# Side-chain swaps in a minibinder against an InsJ-like helix-turn-helix domain

Target sequence: MPKYSLDFKIKVVKEYLDGKSGGRELVSKKFNIPNSTLENWINWFNIEGIEGLMKKHSNDKYSGEFKLSVIKYRQINNLSYRETAEHFNIRNASMVASWTKKYEEESMVNRCN

Starting binder sequence: SPLSPAALREFRPIIAAAGARLQRYIRRLRRENGGRPFSRADERKIEKAMLDYLEEILRAYARLQ

Backbone model:
């Protein structure tokens, strides 16, 4: 059973992005959620949009935060998928490609590229 | 309250369509900018569009409850 409803997660993410309630720490305190939980929601939202807030990520070897770091690093440094995978010691460059394509197709935060 | 399975089937296309519109808007801004880093003004436009997107999704969620 999900601990938090989808609409609650969307409201929290929206308030964080709006910036009116301050940073992540203040927003997490306001909504009485752990800071790590809010960070996880923001990271998955950046990768997958609303779908990232709906899905369970328990079967994934790599955290949403790590995946987002990999995607951003490649974009900032203008690297190939293979170069990026080598930098992060990721065995399969197709994983980086898959994460990146999903991010580009579903993410609304492409402007951070 | 969580959405029923039937409501979720209606909700997902709404999410996808809203996401597609936002992505198209950002791609248009990027093309107009020639691929250069976004200006402060463009960043504000994107932030506004993201907030409007989230509000649209919240309204759809509330309607389908």

The target is the insertion element IS150 protein InsJ-like helix-turn-helix domain-containing protein from Helcococcus kunzii. Its binding site is mostly helical, with a hydrophobic surface formed by Leu6, Ile10, Leu17, Phe45, Ile50 and Met108. Charged target residues lie alongside, including Asp7, Lys11, Lys14, Asp18, Glu51 and Arg111.

The 65-residue binder meets this surface with two helices. Every structure and every effect on binding here comes from computational prediction, with nothing measured. Each variant is built on, and compared with, the best design so far, which I call the parent sequence.

## Glu55Phe

The binder bearing Glu55Phe is predicted to stick to the target far worse than the parent sequence. Glu55, on the binder's second helix, lies against target Lys14 and forms a salt bridge with it. Phenylalanine replaces that charge with a bulky ring. The lost pairing is a plausible cause, although the variant cannot be placed reliably on the target.

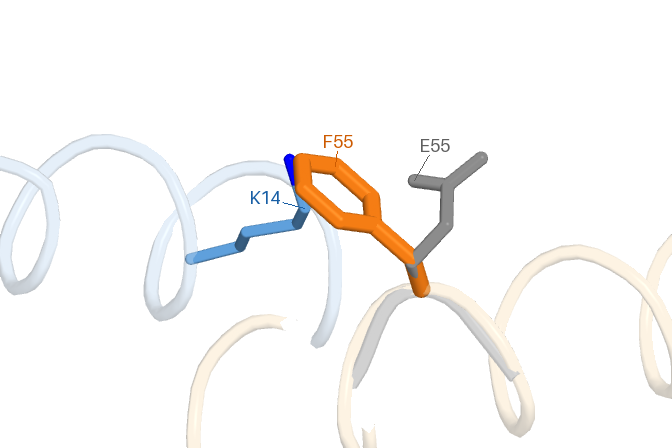
Glu55Phe beside target Lys14, with the old side chain in gray, the new one in orange and the target residue in blue. Here and below, any dashes link polar atoms that lie close in one sampled model; the text goes by what most predictions agree on, which may be fewer bonds.

## Leu58Asn

With Leu58Asn, modelled binding deteriorates sharply. Leu58 sits one turn further along the second helix, touching target Asp7, Ile10 and Lys11. The variant's binding mode is uncertain, but a short, neutral amide probably gives up the nonpolar contact without offering a charge pair in return.

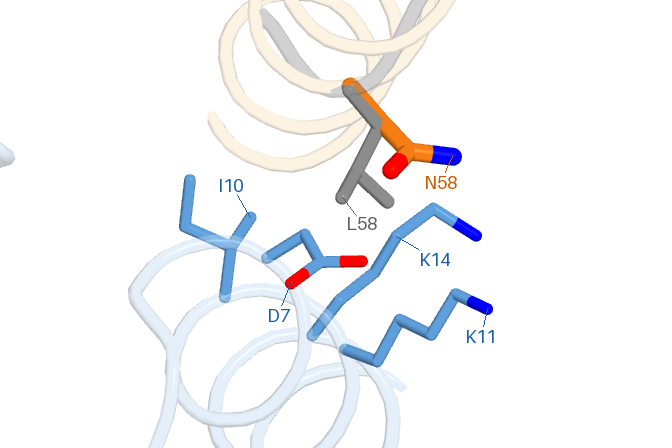
Leu58Asn with target Asp7, Ile10, Lys11 and Lys14.

## Leu51Asn

Variant Leu51Asn has lower predicted affinity than the parent sequence. Leu51, also on the second helix, rests against target Lys14, Leu17 and Asp18. Asparagine is likely a poorer partner for the target's leucine and the hydrocarbon stem of its lysine, though there is no dependable model of the complex to confirm this.

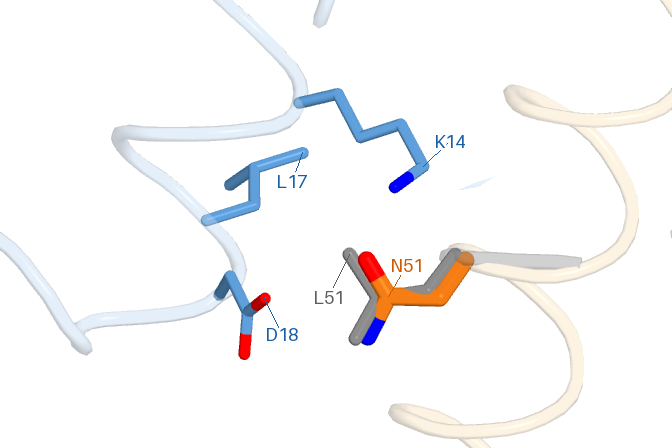
Leu51Asn with target Lys14, Leu17 and Asp18.

## Arg27Met

For the binder carrying Arg27Met, computed association is on par with the parent sequence. Neither side chain at this first-helix position keeps in contact with the target. Elsewhere, binder Leu22 and Tyr53 lose touch with target Met108, and binder Ile46 with target Arg111, at no evident cost. The swap is not kept.

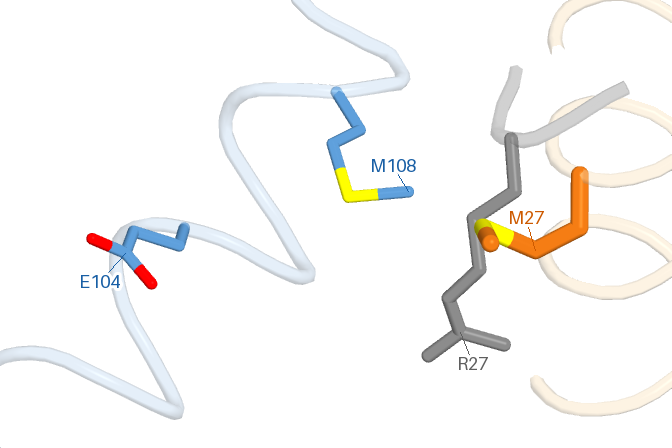
Arg27Met with target Glu104 and Met108.

## Phe11Ile + Ile46Leu

Introduced together, Phe11Ile + Ile46Leu compromise the predicted affinity. In the parent sequence, Phe11 on the first helix meets target Leu6, and Ile46 on the second meets target Arg111. Both replacements stay hydrophobic, so shape may be the issue. The variant's placement is unreliable, however, and neither swap can be blamed individually.

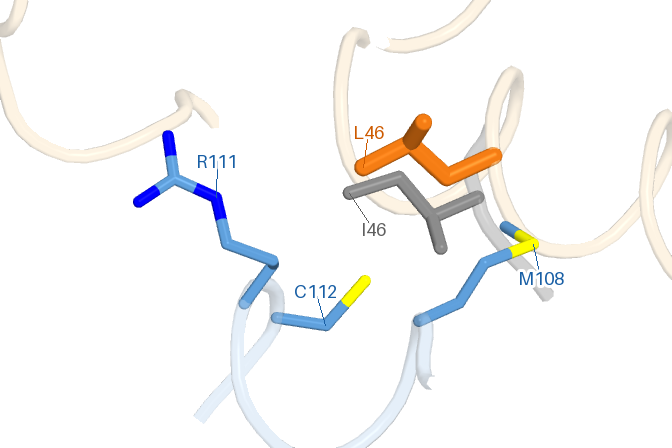
Ile46Leu with target Met108, Arg111 and Cys112.

## Met50Thr

The binder bearing Met50Thr is expected to hold the target better than the parent sequence. Methionine at this second-helix position reaches target Met108 and Val109, whereas threonine contacts target Phe45. The compact side chain may fit more comfortably beside that aromatic ring. Met50Thr is carried forward.

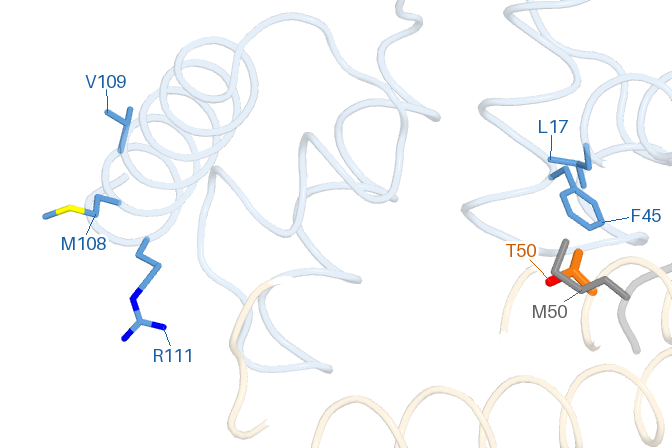
Met50Thr with target Leu17, Phe45, Met108, Val109 and Arg111.

## Glu55Gln + Tyr61Asp

Predicted binding falls steeply with Glu55Gln + Tyr61Asp, and no trustworthy arrangement of the complex emerges. Glutamine removes the charge facing target Lys14. Aspartate removes a ring that lies against target Leu6 and Asp7, and could put two acids side by side. Either change to the second helix might account for the loss.

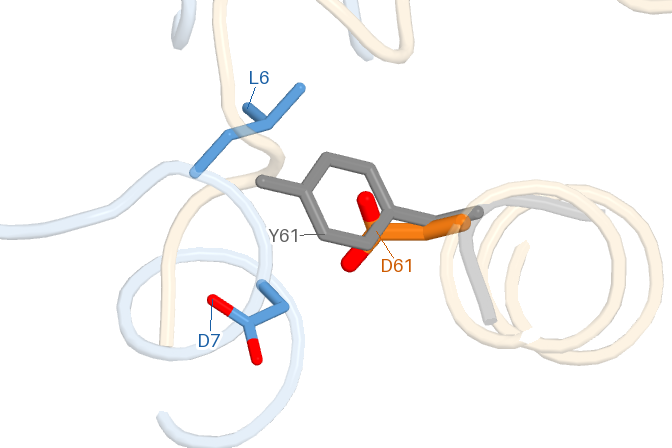
Tyr61Asp with target Leu6 and Asp7.

## Glu47Arg + Leu58Glu

Variant Glu47Arg + Leu58Glu has higher computed affinity than the parent sequence. On the second helix, Glu47 only grazes target Leu17 and Asp18, while arginine lies against Leu17 and hydrogen bonds to its backbone. The swap may also relieve repulsion from target Asp18.

Binder Glu58 keeps the leucine's contact with target Ile10 and trades those with Asp7 and Lys11 for a salt bridge to Lys14. The binder shifts, and its Leu51 leaves target Asp18. Both swaps are carried forward, although this comparison alone cannot divide the credit.

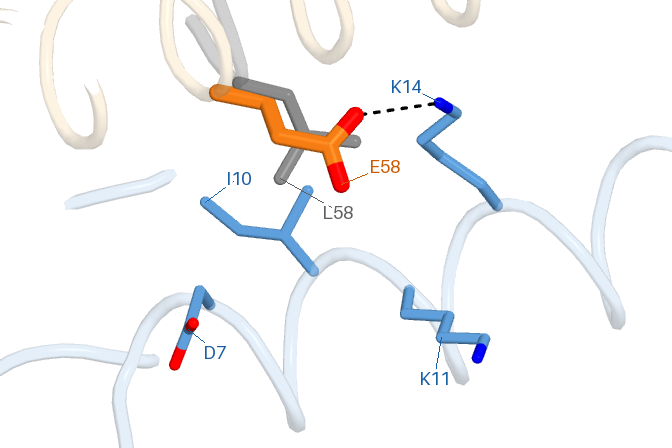
Leu58Glu with target Asp7, Ile10, Lys11 and Lys14.

## Glu58Leu

For the binder carrying the reversion Glu58Leu, modelled association is about level with the parent sequence. Leucine again touches target Asp7, Ile10 and Lys11, and binder Leu51 regains target Asp18. Nonpolar contact and a salt bridge seem to be comparable options here, which points to Arg47 as the main source of the preceding gain. Glu58 stays.

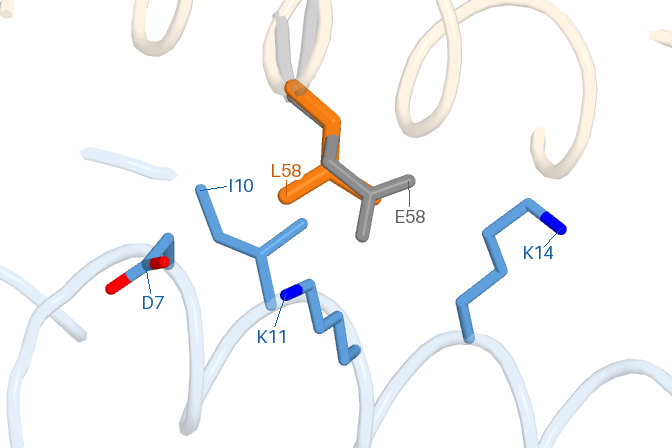
Glu58Leu with target Asp7, Ile10, Lys11 and Lys14.

## Ile15Val + Glu55Asp

Put into the binder, Ile15Val + Glu55Asp give a reduced predicted affinity. Ile15 on the first helix reaches target Ile50, Glu51 and Met54, but the shorter valine retains only Ile50. Binder Asp55 forms a salt bridge with target Lys14. As the binder shifts, its Leu54 gains target Ile50 and its Arg47 stops resting against target Leu17. Thinner packing at position 15 is a reasonable suspect, but it is not tested alone.

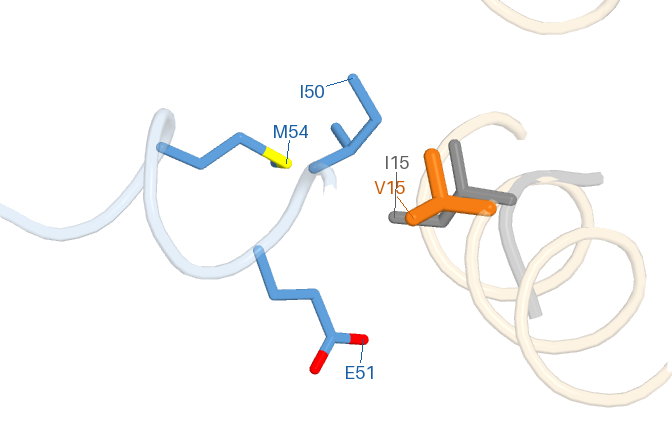
Ile15Val with target Ile50, Glu51 and Met54.

## Tyr53Met + Leu54Met

The binder bearing Tyr53Met + Leu54Met is predicted to grip far less well than the parent sequence. Tyr53, midway along the second helix, contacts target Phe45 and Ile50 and hydrogen bonds to the Ile50 backbone. Methionine loses that bond and only skims Ile50.

At binder position 54, methionine adds target Val13 and Ile50 to the leucine's Ile10, Lys14 and Phe45. Other contacts rearrange too, with binder Gln23 gaining a hydrogen bond to the backbone of target Glu105. These additions evidently do not compensate, and either swap could be responsible.

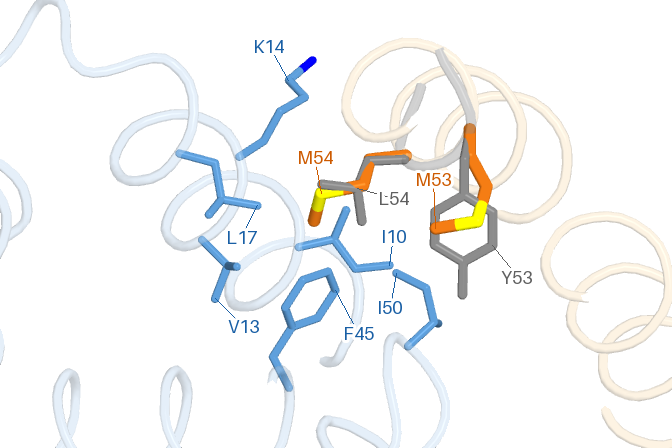
Tyr53Met + Leu54Met with target Ile10, Val13, Lys14, Leu17, Phe45 and Ile50.

## Ile15Ser + Glu58Tyr

Computed binding deteriorates badly with Ile15Ser + Glu58Tyr. The small, polar serine hardly reaches target Ile50 and Glu51, while tyrosine keeps target Ile10 but cannot form the salt bridge to Lys14. The binder moves, and its Phe11, Leu54 and Glu55 lose target Leu6, Ile10 and Lys14, respectively. Weakening both helices' contacts at once may explain the size of the drop.

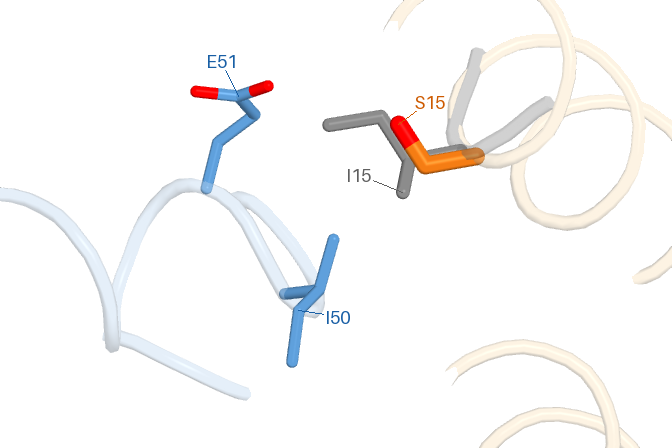
Ile15Ser with target Ile50 and Glu51.

## Glu55Leu

Variant Glu55Leu has lower expected affinity than the parent sequence. Glutamate lies against target Lys14, whereas leucine makes only glancing contact. The binder also shifts, loosening its Arg47 from target Leu17. As with phenylalanine, a hydrophobic side chain seems a poor substitute for an acid beside this lysine.

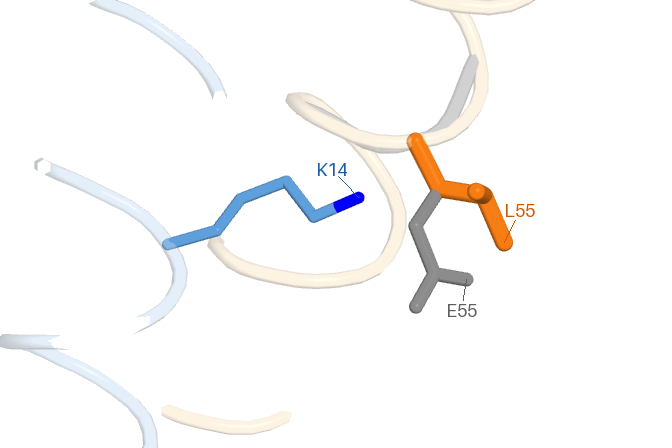
Glu55Leu with target Lys14.

## Asn33Ser

For the binder carrying Asn33Ser, predicted association is much like that of the parent sequence. The position lies toward the end of the first helix, and neither residue makes a lasting target contact. That fits a neutral exchange of small polar side chains, and Asn33 is retained.

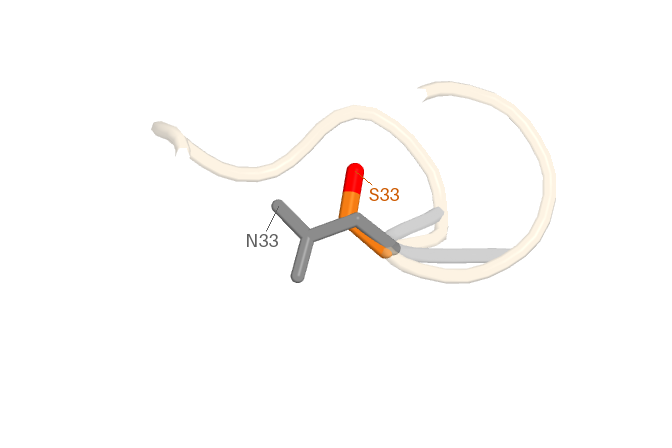
Asn33Ser, with no target residue near enough to be drawn.

## Leu54Phe

Introducing Leu54Phe severely compromises the modelled affinity. The ring keeps the leucine's target partners, Ile10, Lys14 and Phe45, and adds Val13, Leu17 and Ile50. However, the binder shifts: its Leu51 and Glu55 lose target Lys14, and its Arg47 no longer lies against target Leu17. The extra bulk probably pries neighbouring contacts apart, so touching more residues need not mean a better fit.

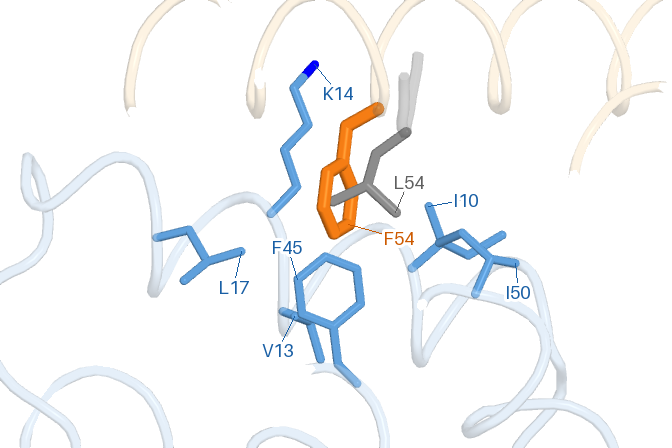
Leu54Phe with target Ile10, Val13, Lys14, Leu17, Phe45 and Ile50.

## Ile57Gly

The binder bearing Ile57Gly is predicted to stick better than the parent sequence. Ile57 on the second helix leans on target Ile50, and glycine all but gives up that contact. The binder resettles, and its first helix gains contacts: Phe11 with target Ile50, Arg12 with target Met54, and Gln23 with target Glu106.

Glycine usually destabilizes a helix, so the benefit is presumably indirect, with the vacated space letting the first helix sit more snugly. Ile57Gly is carried forward.

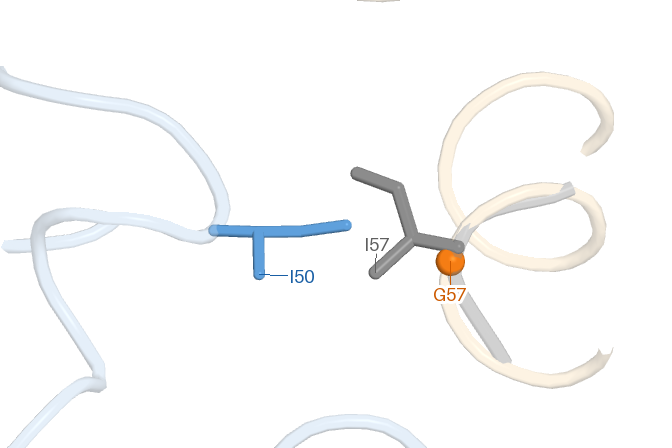
Ile57Gly with target Ile50.

## Glu55Asp

With Glu55Asp alone, computed binding holds steady. Aspartate forms a salt bridge with target Lys14, while binder Glu58 loses its packing against that lysine. Charge appears to matter more than length at position 55. This also strengthens the case against Ile15Val in the earlier pair, although the parent sequence has since changed. Glu55 stays.

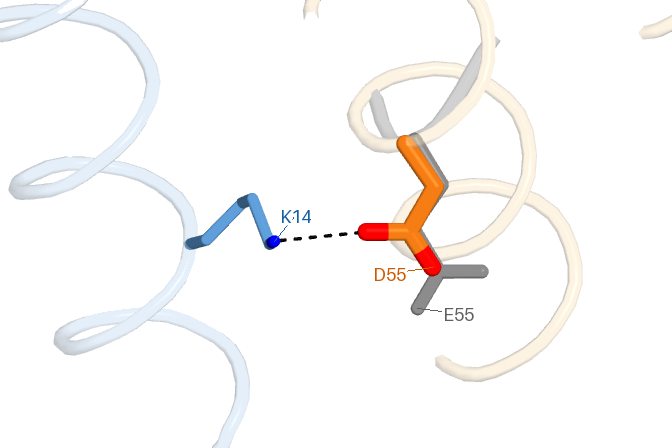
Glu55Asp with target Lys14.

## Tyr53Trp

Variant Tyr53Trp has far lower predicted affinity than the parent sequence. Tyrosine contacts target Phe45, Ile50 and Met108 and hydrogen bonds to the Ile50 backbone. Tryptophan keeps only Phe45 of these and meets target Asn46, Glu48 and Gly49 instead. The binder shifts, and its Phe11, Arg12 and Gln23 lose target Leu6, Met54 and Glu106, respectively. The site seems to suit tyrosine's particular shape and hydroxyl group.

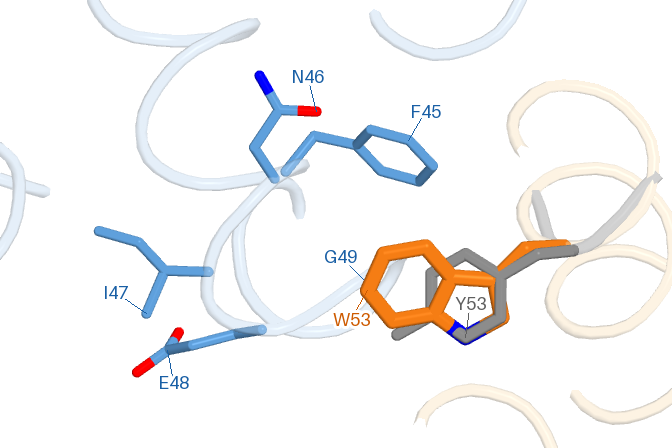
Tyr53Trp with target Phe45, Asn46, Ile47, Glu48 and Gly49.

## Arg12Met + Leu54Trp

For the binder carrying Arg12Met + Leu54Trp, modelled association is strongly disfavored. In the parent sequence, Arg12 touches target Met54, and Leu54 nestles among target Ile10, Val13, Lys14, Phe45 and Ile50. Crowding by tryptophan would agree with the phenylalanine result, but the variant's geometry is uncertain and Arg12Met may contribute.

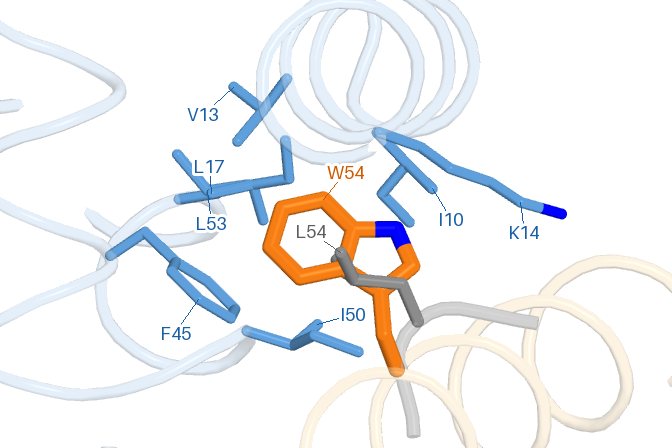
Leu54Trp with target Ile10, Val13, Lys14, Leu17, Phe45, Ile50 and Leu53.

## The resulting design and what this target wants

The best design overall carries Glu47Arg + Met50Thr + Ile57Gly + Leu58Glu. It is predicted to bind far better than the starting binder, and its interface is modelled with confidence.

Final binder sequence: SPLSPAALREFRPIIAAAGARLQRYIRRLRRENGGRPFSRADERKIRKATLDYLEEGERAYARLQ

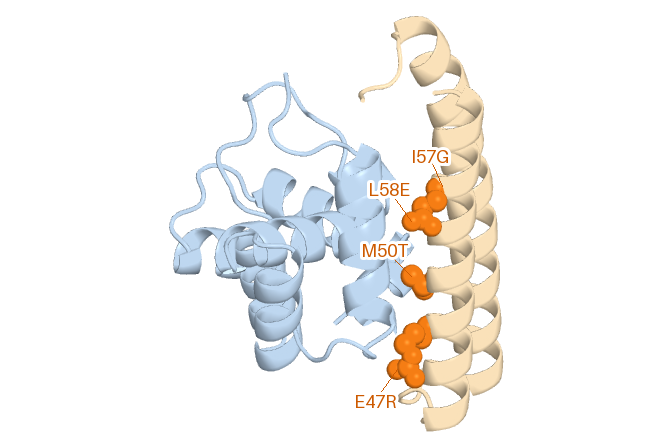
The final complex, with the target in pale blue, the binder in pale orange and side chains that differ from the start as orange spheres.

The predictions favor a closely fitted hydrophobic center on the binder's second helix. That means leucine at 51 against target Lys14 and Leu17, tyrosine at 53 against target Phe45 and the Ile50 backbone, and leucine at 54 among target Ile10, Val13 and Phe45. Binder Phe11, Ile15 and Tyr61 extend this surface over target Leu6 and Ile50 and look worth keeping, although they are changed only in pairs.

Around that center, the predictions favor an acid at binder position 55 beside target Lys14, and arginine at 47 reaching target Leu17. Binder position 58 takes either glutamate for a salt bridge or leucine for nonpolar contact. Smaller residues do better at 50 and 57, where threonine and glycine appear to let the binder settle onto the target.

The computed results argue against bulkier rings at binder positions 53 and 54, hydrophobic residues at 55, asparagine at 51 or 58, and probably shorter side chains at 15. The swaps tried at 27 and 33, which have no sustained target contact, make little predicted difference.